Researcher: The target is a YjcQ family protein from Bacillota, perhaps one domain of it, and the binder is a minibinder of 67 residues.
Target sequence: MNRKRAMYALLREIERGNEPTFKDFGLTNEMFGEIVELAMNEKLIADAIVKRAGCGNKVIYVILSNAKITMRGLDYLEENSALKKAYKGVKEIISWIH
Starting binder sequence: MTIEELADRIAENEFNPEVKVEAIKEIKKLNPDDDDIAYAIQLLSKKGMSDKQLEKFESKILKFLNQ

Computed backbone of the complex, before any changes:
Amino acid sequence: MNRKRAMYALLREIERGNEPTFKDFGLTNEMFGEIVELAMNEKLIADAIVKRAGCGNKVIYVILSNAKITMRGLDYLEENSALKKAYKGVKEIISWIH
Amino acid sequence: MTIEELADRIAENEFNPEVKVEAIKEIKKLNPDDDDIAYAIQLLSKKGMSDKQLEKFESKILKFLNQ
């Protein structure tokens, strides 16, 4: 899985006001949660929820209903302008990152 | 019925416990894995279900699946 493309697609959809799911990415919930957490830790987005619990601290779910792109996230999208031309939208994410 | 259809039913009947209990029973019949449950929860959130109702759903479905 191409992590740079996955991050770009995530940020673009959140910037558009959309709430993509792990199924849109063809990922497990665990892998999707890791990408969302990375975006939050890098301050590219804010107010996403990645709920972890239980033995092994696994991702239970991801909530994007209040997620917002930050100014740093907008800079990320601009700095990766070549990906802007290649990204075709949510229905093409799976083929683009796999 | 799919997870998506059952989640829609639950979200449309947020204040009807009988409809929600029946929908959860139908989800169990699908032998859902962890990803299916996570998907249902994310769908309920997208449909506007409150955080309190999401916690109740998570708690009920996880207890049910661990039996």
How does the starting design sit on the target?

Modeller: The model offers no placement it trusts, so no contact between the two chains can be read for the starting design. What we know is the binder's own layout: a small bundle of helices, with residues 34 to 46 on its third helix and 51 to 58 on its fourth. Everything here, structures and outcomes alike, is an in silico prediction resting on a model's own score for the interface, not a measurement. The starting design is the first template, and a variant replaces it only if its predicted binding is stronger.

Researcher: Take Asp35Phe first, near the start of the binder's third helix. An acid becomes a large aromatic ring. What happens?

Modeller: The change is predicted to diminish binding, so the template stays. Neither Asp35 nor Phe35 has a trusted position against the target, so contacts can't explain it. One inference is that this spot prefers a polar side chain to a greasy one.

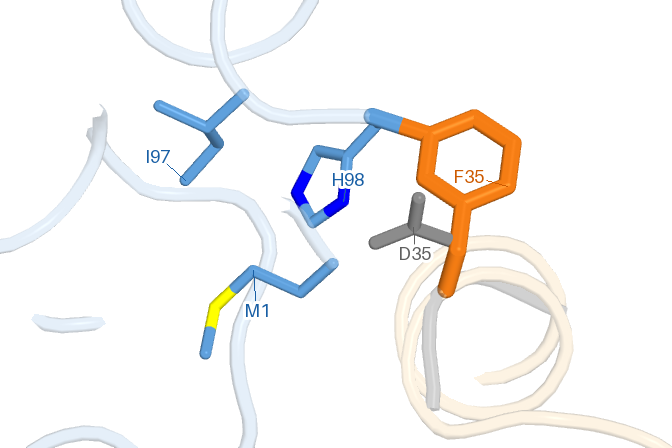
Close-up of Asp35Phe, with the old side chain in gray, the new one in orange and target residues Met1, Ile97 and His98 in blue; the old binder is laid onto the new pose. These views use one predicted model apiece and draw its polar contacts as dashes; the description keeps to bonds found in a majority of the models.

Researcher: The next variant combines Asp35Arg, Ile41Leu and Lys46Arg, all on the third helix. One reverses a charge; the other two are conservative.

Modeller: Predicted binding is weaker, and none of the three is kept. Placement is uncertain before and after, so no contact separates their effects. The charge reversal at 35 is the most drastic step chemically, but that alone doesn't make it the cause.

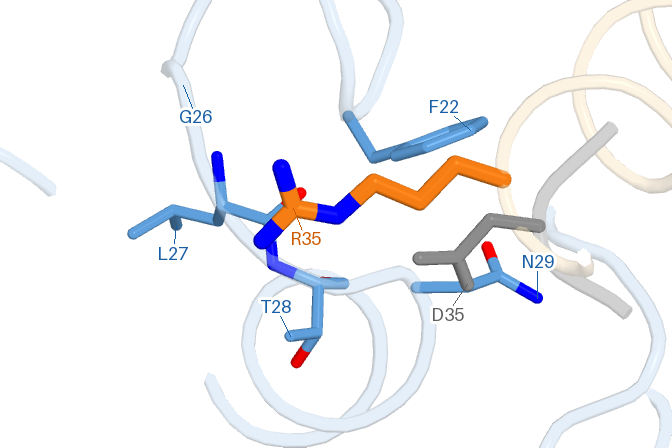
Close-up of Asp35Arg, with target residues Phe22, Gly26, Leu27, Thr28 and Asn29.

Researcher: What about Tyr39Glu, alone, in the middle of the same helix?

Modeller: It is predicted to diminish binding, and Tyr39 remains. The model gives no dependable contacts for either residue. Since this change stands alone, the loss belongs to it: a flat aromatic ring gives way to a flexible charged chain, and the likely inference is that the ring matters.

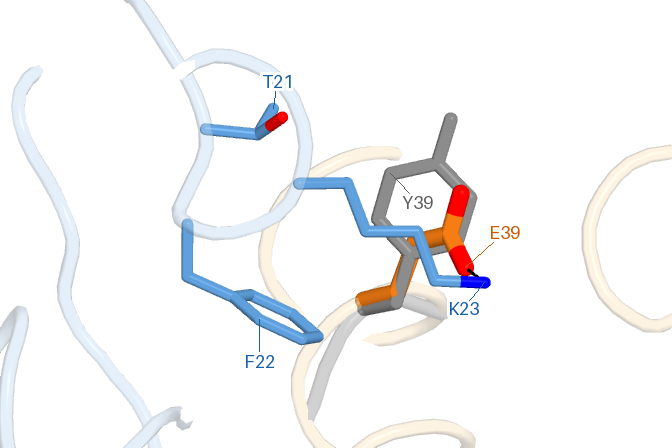
Close-up of Tyr39Glu, with target residues Thr21, Phe22 and Lys23.

Researcher: And Tyr39Asp, which puts a shorter acid at the same place?

Modeller: Predicted binding is again weaker than the template's. With no reliable pose on either side of the change, the reason stays an inference, but a shorter acid lacks the ring just as glutamate does.

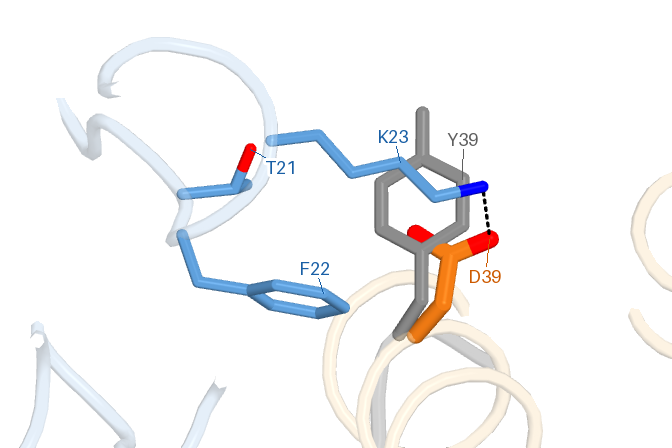
Close-up of Tyr39Asp, with target residues Thr21, Phe22 and Lys23.

Researcher: Now Asp35Ser, Ala38Glu and Gln42Lys together. The helix loses one acid, gains another and picks up a lysine.

Modeller: The trio is predicted to diminish binding, and the template is unchanged. No contacts are readable for any of these residues. Ala38Glu swaps a very small side chain for a long charged one, which could crowd a close-fitting helix, but the variant can't single it out.

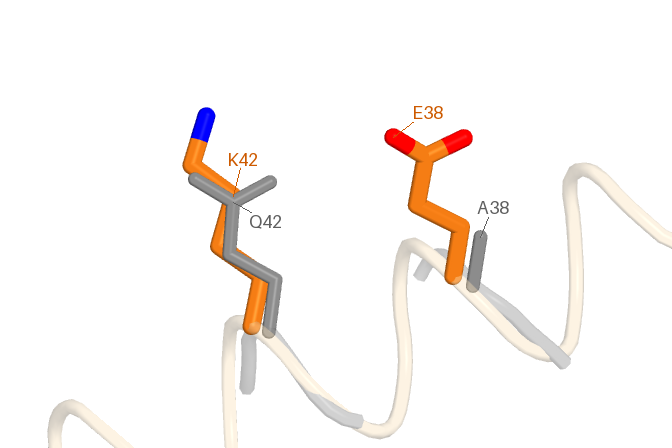
Close-up of Gln42Lys and Ala38Glu, the old binder laid onto the new pose, with no target residue near enough to be drawn.

Researcher: Next is Tyr39Arg with Gln42Ser, plus Glu58Leu on the fourth helix.

Modeller: Predicted binding is weaker here too. Contacts are unavailable before and after, so they offer no explanation. Tyr39 loses its ring once more, while Gln42 is cut down to a short side chain with less reach. Whether Leu58 helps or hurts is hidden inside the combination.

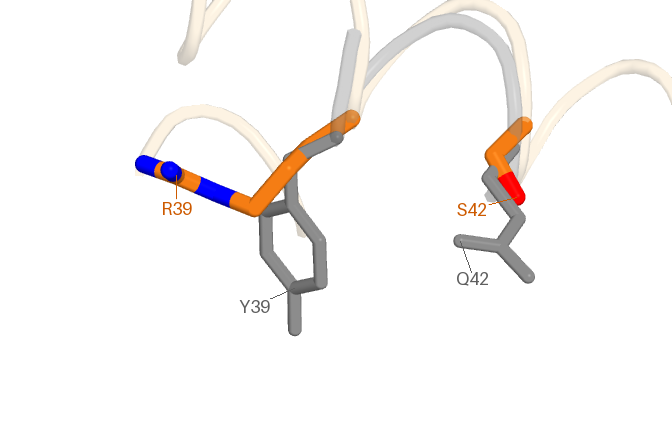
Close-up of Gln42Ser and Tyr39Arg, the old binder laid onto the new pose, with no target residue near enough to be drawn.

Researcher: Consider Ala38Val by itself, a modest gain in bulk.

Modeller: It is predicted to diminish binding, and alanine stays. The pose is too uncertain to show what either residue touches. As a lone change it is informative, though: valine is only slightly larger and still greasy, so the inference is that size is the problem at 38.

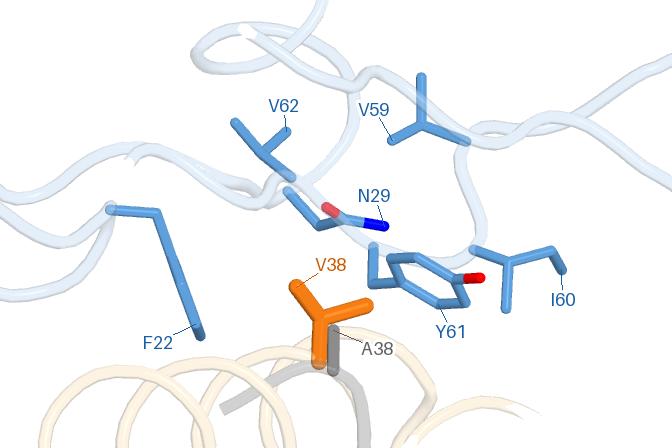
Close-up of Ala38Val, with target residues Phe22, Asn29, Val59, Ile60, Tyr61 and Val62.

Researcher: Asp35Ser has appeared in company. How does it do alone?

Modeller: Alone, it also gives weaker predicted binding than the template. There are still no trustworthy contacts to consult. Serine is polar but shorter than aspartate and uncharged, so lost reach or lost charge could each be to blame.

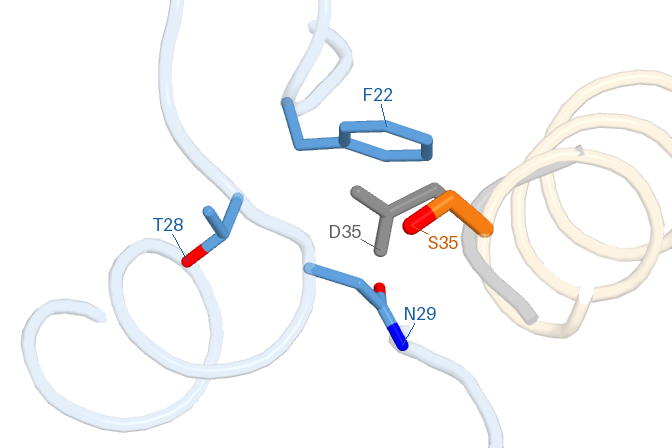
Close-up of Asp35Ser, with target residues Phe22, Thr28 and Asn29.

Researcher: Then Asp35Thr, Lys46Gln and Glu58Val, which together remove three charges.

Modeller: Predicted binding is weaker, and all three are dropped. None of the residues has a settled partner on the target, before or after. Losing charge is the shared theme, but the variant can't say which position pays for it.

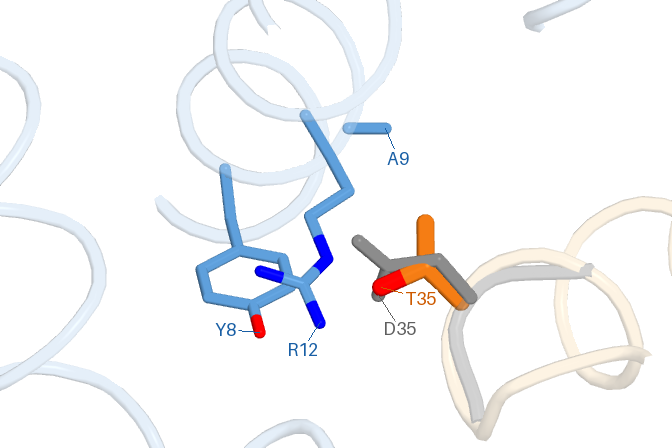
Close-up of Asp35Thr, the old binder laid onto the new pose, with target residues Tyr8, Ala9 and Arg12.

Researcher: How about Asp35His, Tyr39His and Ile41Met, two histidines and a flexible greasy side chain?

Modeller: This variant is predicted to diminish binding. Contacts can't be read in either state. Histidine at 39 keeps an aromatic ring, but a smaller and more polar one than tyrosine's. Ile41Met can't be judged from this set.

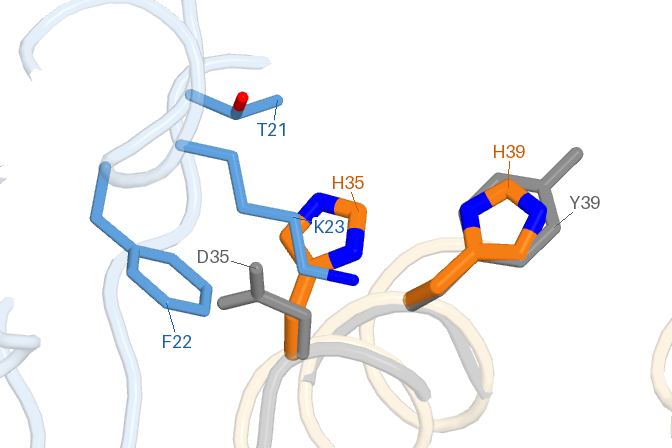
Close-up of Asp35His and Tyr39His, the old binder laid onto the new pose, with target residues Thr21, Phe22 and Lys23.

Researcher: Ile41Leu returns, now with Gln42Met and Lys46Tyr.

Modeller: Predicted binding is weaker, so the template holds. The contacts are silent again. Two polar side chains become greasier ones, and a plausible inference is that positions 42 and 46 need their hydrogen-bonding ability, though the set doesn't test either alone.

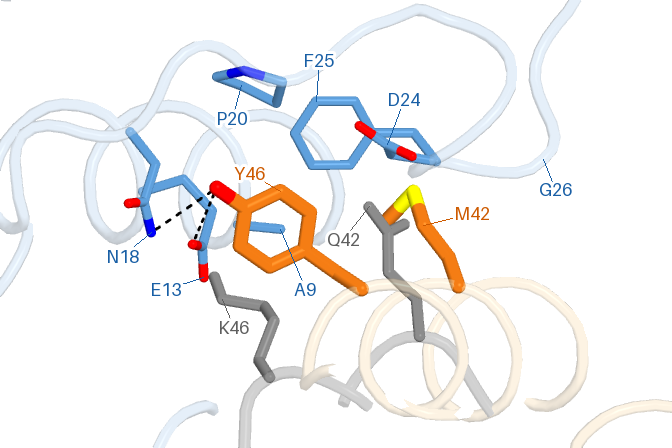
Close-up of Gln42Met and Lys46Tyr, the old binder laid onto the new pose, with target residues Ala9, Glu13, Asn18, Pro20, Asp24, Phe25 and Gly26.

Researcher: Asp35Arg, Tyr39Arg and Ser45Arg load the helix with positive charge. What is the effect?

Modeller: The three arginines are predicted to diminish binding. No dependable interface exists with or without them. Each is long and charged, replacing an acid, an aromatic ring and a small polar group, so bulk and charge are both suspects.

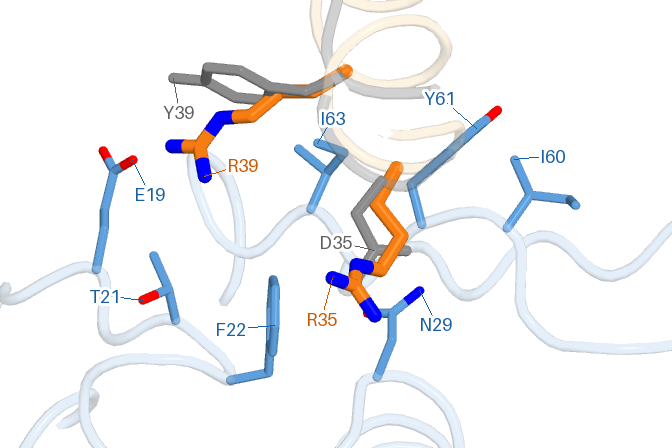
Close-up of Asp35Arg and Tyr39Arg, the old binder laid onto the new pose, with target residues Glu19, Thr21, Phe22, Asn29, Ile60, Tyr61 and Ile63.

Researcher: Ile41Asn, alone, makes a greasy position polar.

Modeller: Predicted binding is weaker, and Ile41 stays. Its contacts are unknown at this stage, as are those of Asn41. Because nothing else changes, the inference is fairly direct: position 41 wants a hydrophobic side chain.

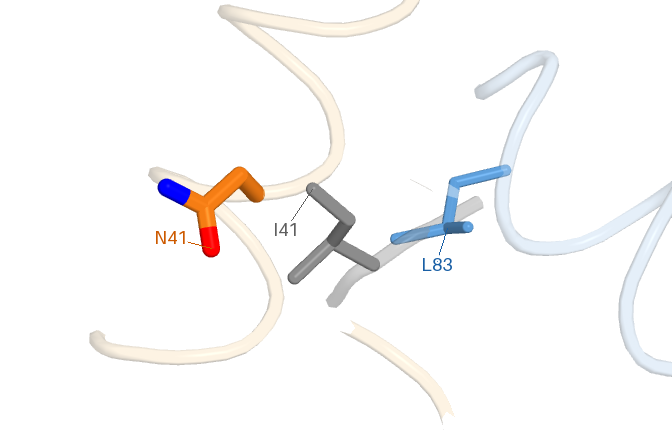
Close-up of Ile41Asn, the old binder laid onto the new pose, with target residue Leu83.

Researcher: Glu58His is next, alone on the fourth helix. An acid becomes a polar aromatic ring.

Modeller: This change is predicted to boost binding by a large margin, and it is carried forward: the template is now the starting design plus Glu58His. Glu58 had no trusted contacts, whereas His58 rests against the target's Ile60 and Tyr61. A ring without a negative charge probably suits that greasy, aromatic patch better than an acid does.

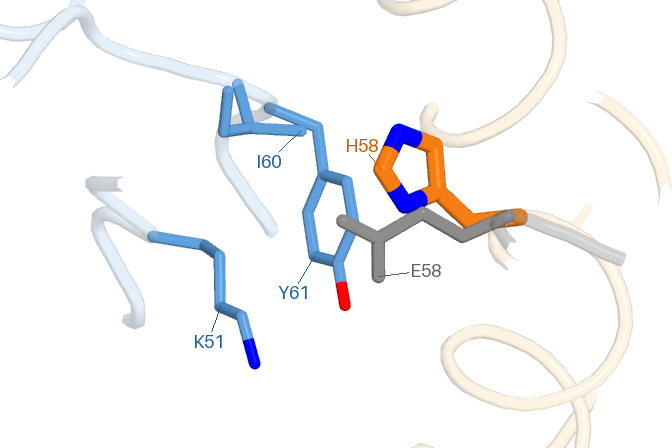
Close-up of Glu58His, with target residues Lys51, Ile60 and Tyr61.

Researcher: On that template, try Tyr39His, Gln42Glu and Leu54Phe. What do those residues do beforehand?

Modeller: Predicted binding is far weaker, and the trusted pose disappears. In the template, Tyr39 lies against target residues Thr21, Phe22 and Lys23. Gln42 touches Thr21 and hydrogen-bonds to the backbone of Pro20, while Leu54 meets Ile63. None of these contacts can be read afterwards. Glutamate brings a charge where a neutral amide was working, and phenylalanine is bulkier than leucine, but the blame can't be divided.

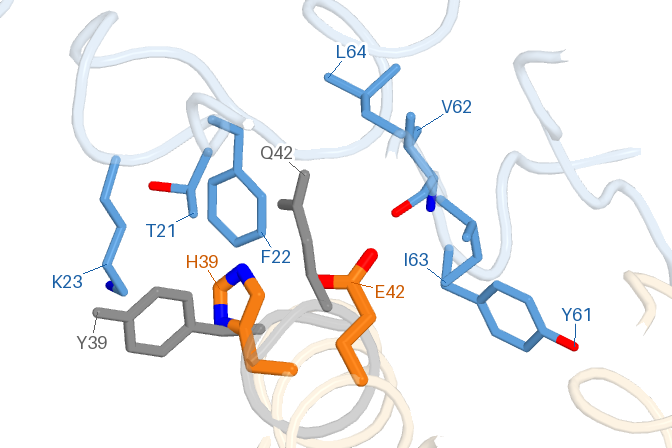
Close-up of Gln42Glu and Tyr39His, the variant laid onto the earlier design's pose, with target residues Thr21, Phe22, Lys23, Tyr61, Val62, Ile63 and Leu64.

Researcher: Now Val21Met on the second helix, Ile41Met on the third and Asp51Val on the fourth, all together.

Modeller: The set is predicted to boost binding strongly, and all three changes join Glu58His in the template. Residue 21 has no steady target contact either way, and both Ile41 and Met41 sit against the target's Tyr61. Asp51 only grazes Ile49, Ile63 and Asn66, while Val51 settles on Ile49. A greasy side chain plausibly suits isoleucine better than an acid, but the gain belongs to the set.

Some neighbours shift too. The binder's Gln42 trades its hydrogen bond to the backbone of Pro20 for ones to the backbones of Phe22 and Val62. Ser45 switches its hydrogen bond from the target's Ser65 to Glu19, and the binder's Glu55 loses a salt bridge with the target's Lys51.

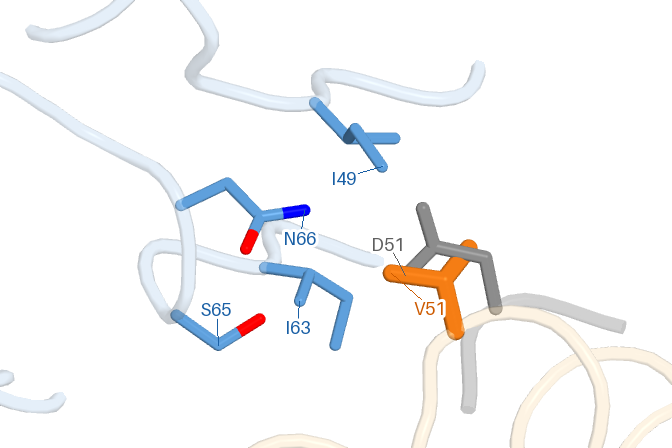
Close-up of Asp51Val, with target residues Ile49, Ile63, Ser65 and Asn66.

Researcher: From the new template, take Asp34Asn, Tyr39Leu and Lys46Arg.

Modeller: Predicted binding is weaker, and the template stands. The contacts don't explain this well. Residue 34 has no steady contact before or after, and Leu39 reaches the same Thr21, Phe22 and Lys23 as Tyr39. Arg46 keeps Lys46's hydrogen bond to the backbone of Glu19 and adds a salt bridge with the target's Asp24, but loses touch with Thr21. Elsewhere, the binder's Glu4 gains a salt bridge with the target's Lys23. Leucine's missing aromatic ring may matter, but that is only an inference.

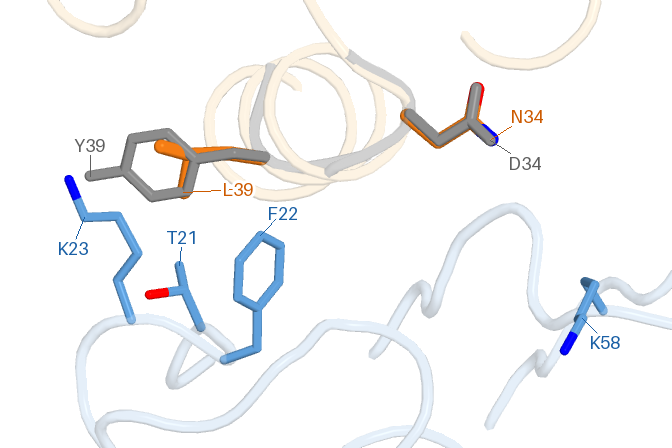
Close-up of Tyr39Leu and Asp34Asn, with target residues Thr21, Phe22, Lys23 and Lys58.

Researcher: Asp35Gln, alone, removes the charge but stays polar. What does that do?

Modeller: Predicted binding is essentially unchanged, so the template keeps Asp35. Asp35 touches the target's Phe22 and hydrogen-bonds to the backbone of Asn29. Gln35 keeps that hydrogen bond and leans on Asn29 instead of Phe22. It seems that a polar group able to reach this backbone matters more here than the negative charge.

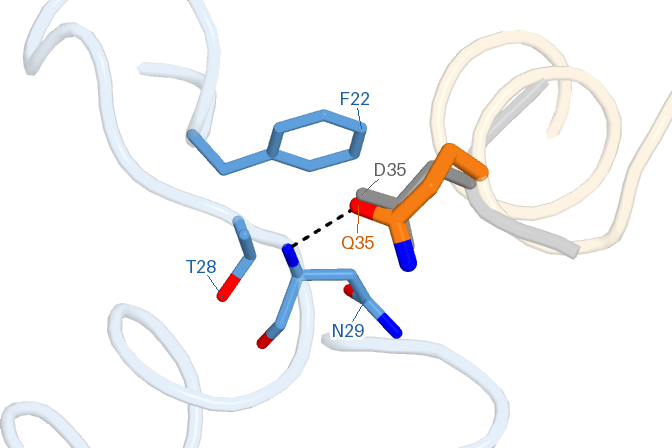
Close-up of Asp35Gln, with target residues Phe22, Thr28 and Asn29.

Researcher: And Asp34Thr, Ala38Leu and Met41Gln together?

Modeller: Predicted binding is far weaker, and the confident placement is lost. Beforehand, Ala38 nestles against the target's Asn29 and Met41 against Tyr61, while Asp34 has no steady contact. Afterwards nothing can be read. Extra bulk at 38 and polarity at 41 both fit the losses seen with Ala38Val and Ile41Asn, though this variant doesn't separate them.

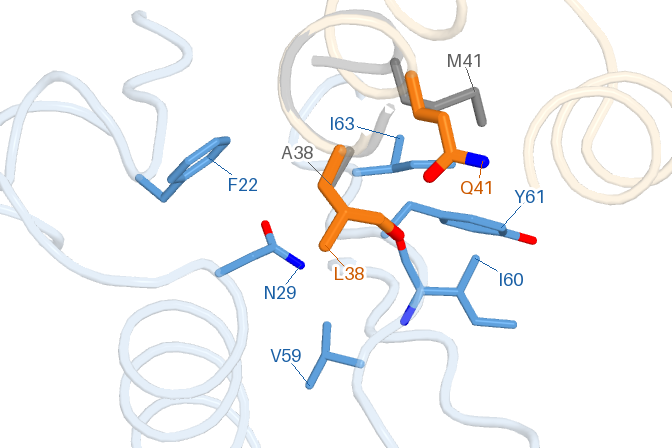
Close-up of Ala38Leu and Met41Gln, with target residues Phe22, Asn29, Val59, Ile60, Tyr61 and Ile63.

Researcher: Which design stands at the end?

Modeller: The best is the last template, the starting design with Val21Met, Ile41Met, Asp51Val and Glu58His. Its predicted binding is far stronger than the start's, and its modelled interface is confident.
Final binder sequence: MTIEELADRIAENEFNPEVKMEAIKEIKKLNPDDDDIAYAMQLLSKKGMSVKQLEKFHSKILKFLNQ

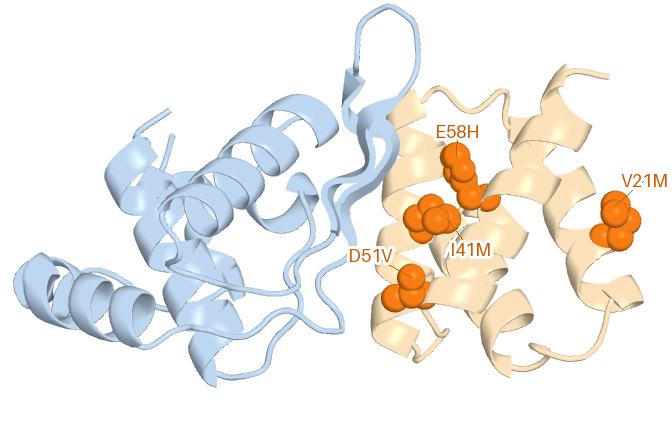
The whole final complex, with the target in pale blue, the binder in pale orange and the side chains that differ from the start as orange spheres.

Researcher: So what does this target want from a binder?

Modeller: The predictions favor two neighbouring helices with different jobs. On the third, keep Tyr39 over the target's Thr21, Phe22 and Lys23; every replacement tried there accompanies weaker predicted binding, and the two acids fail alone. Keep residue 38 small, since even valine costs something beside Asn29. Position 35 favors a polar side chain that can reach the backbone of Asn29: aspartate and glutamine do about equally well, while phenylalanine and serine, each tested alone, do worse.

Position 41 favors a greasy side chain against the target's Tyr61. Asparagine fails there alone, but methionine's advantage over isoleucine is unproven, because it appears in one losing set and one winning set. Gln42, Ser45 and Lys46 supply hydrogen bonds around Glu19, Phe22 and Val62, and no set that alters them does better. That is a reason to keep them, not proof that each is essential.

On the fourth helix, His58 is the clearest single gain, resting on the target's Ile60 and Tyr61. Leu54 against Ile63 and Val51 against Ile49 suggest a preference for modest greasy side chains, with the doubt that both positions were changed only in sets. What to avoid, then, is an acid at 39 or 58, added bulk at 38, and a polar side chain at 41.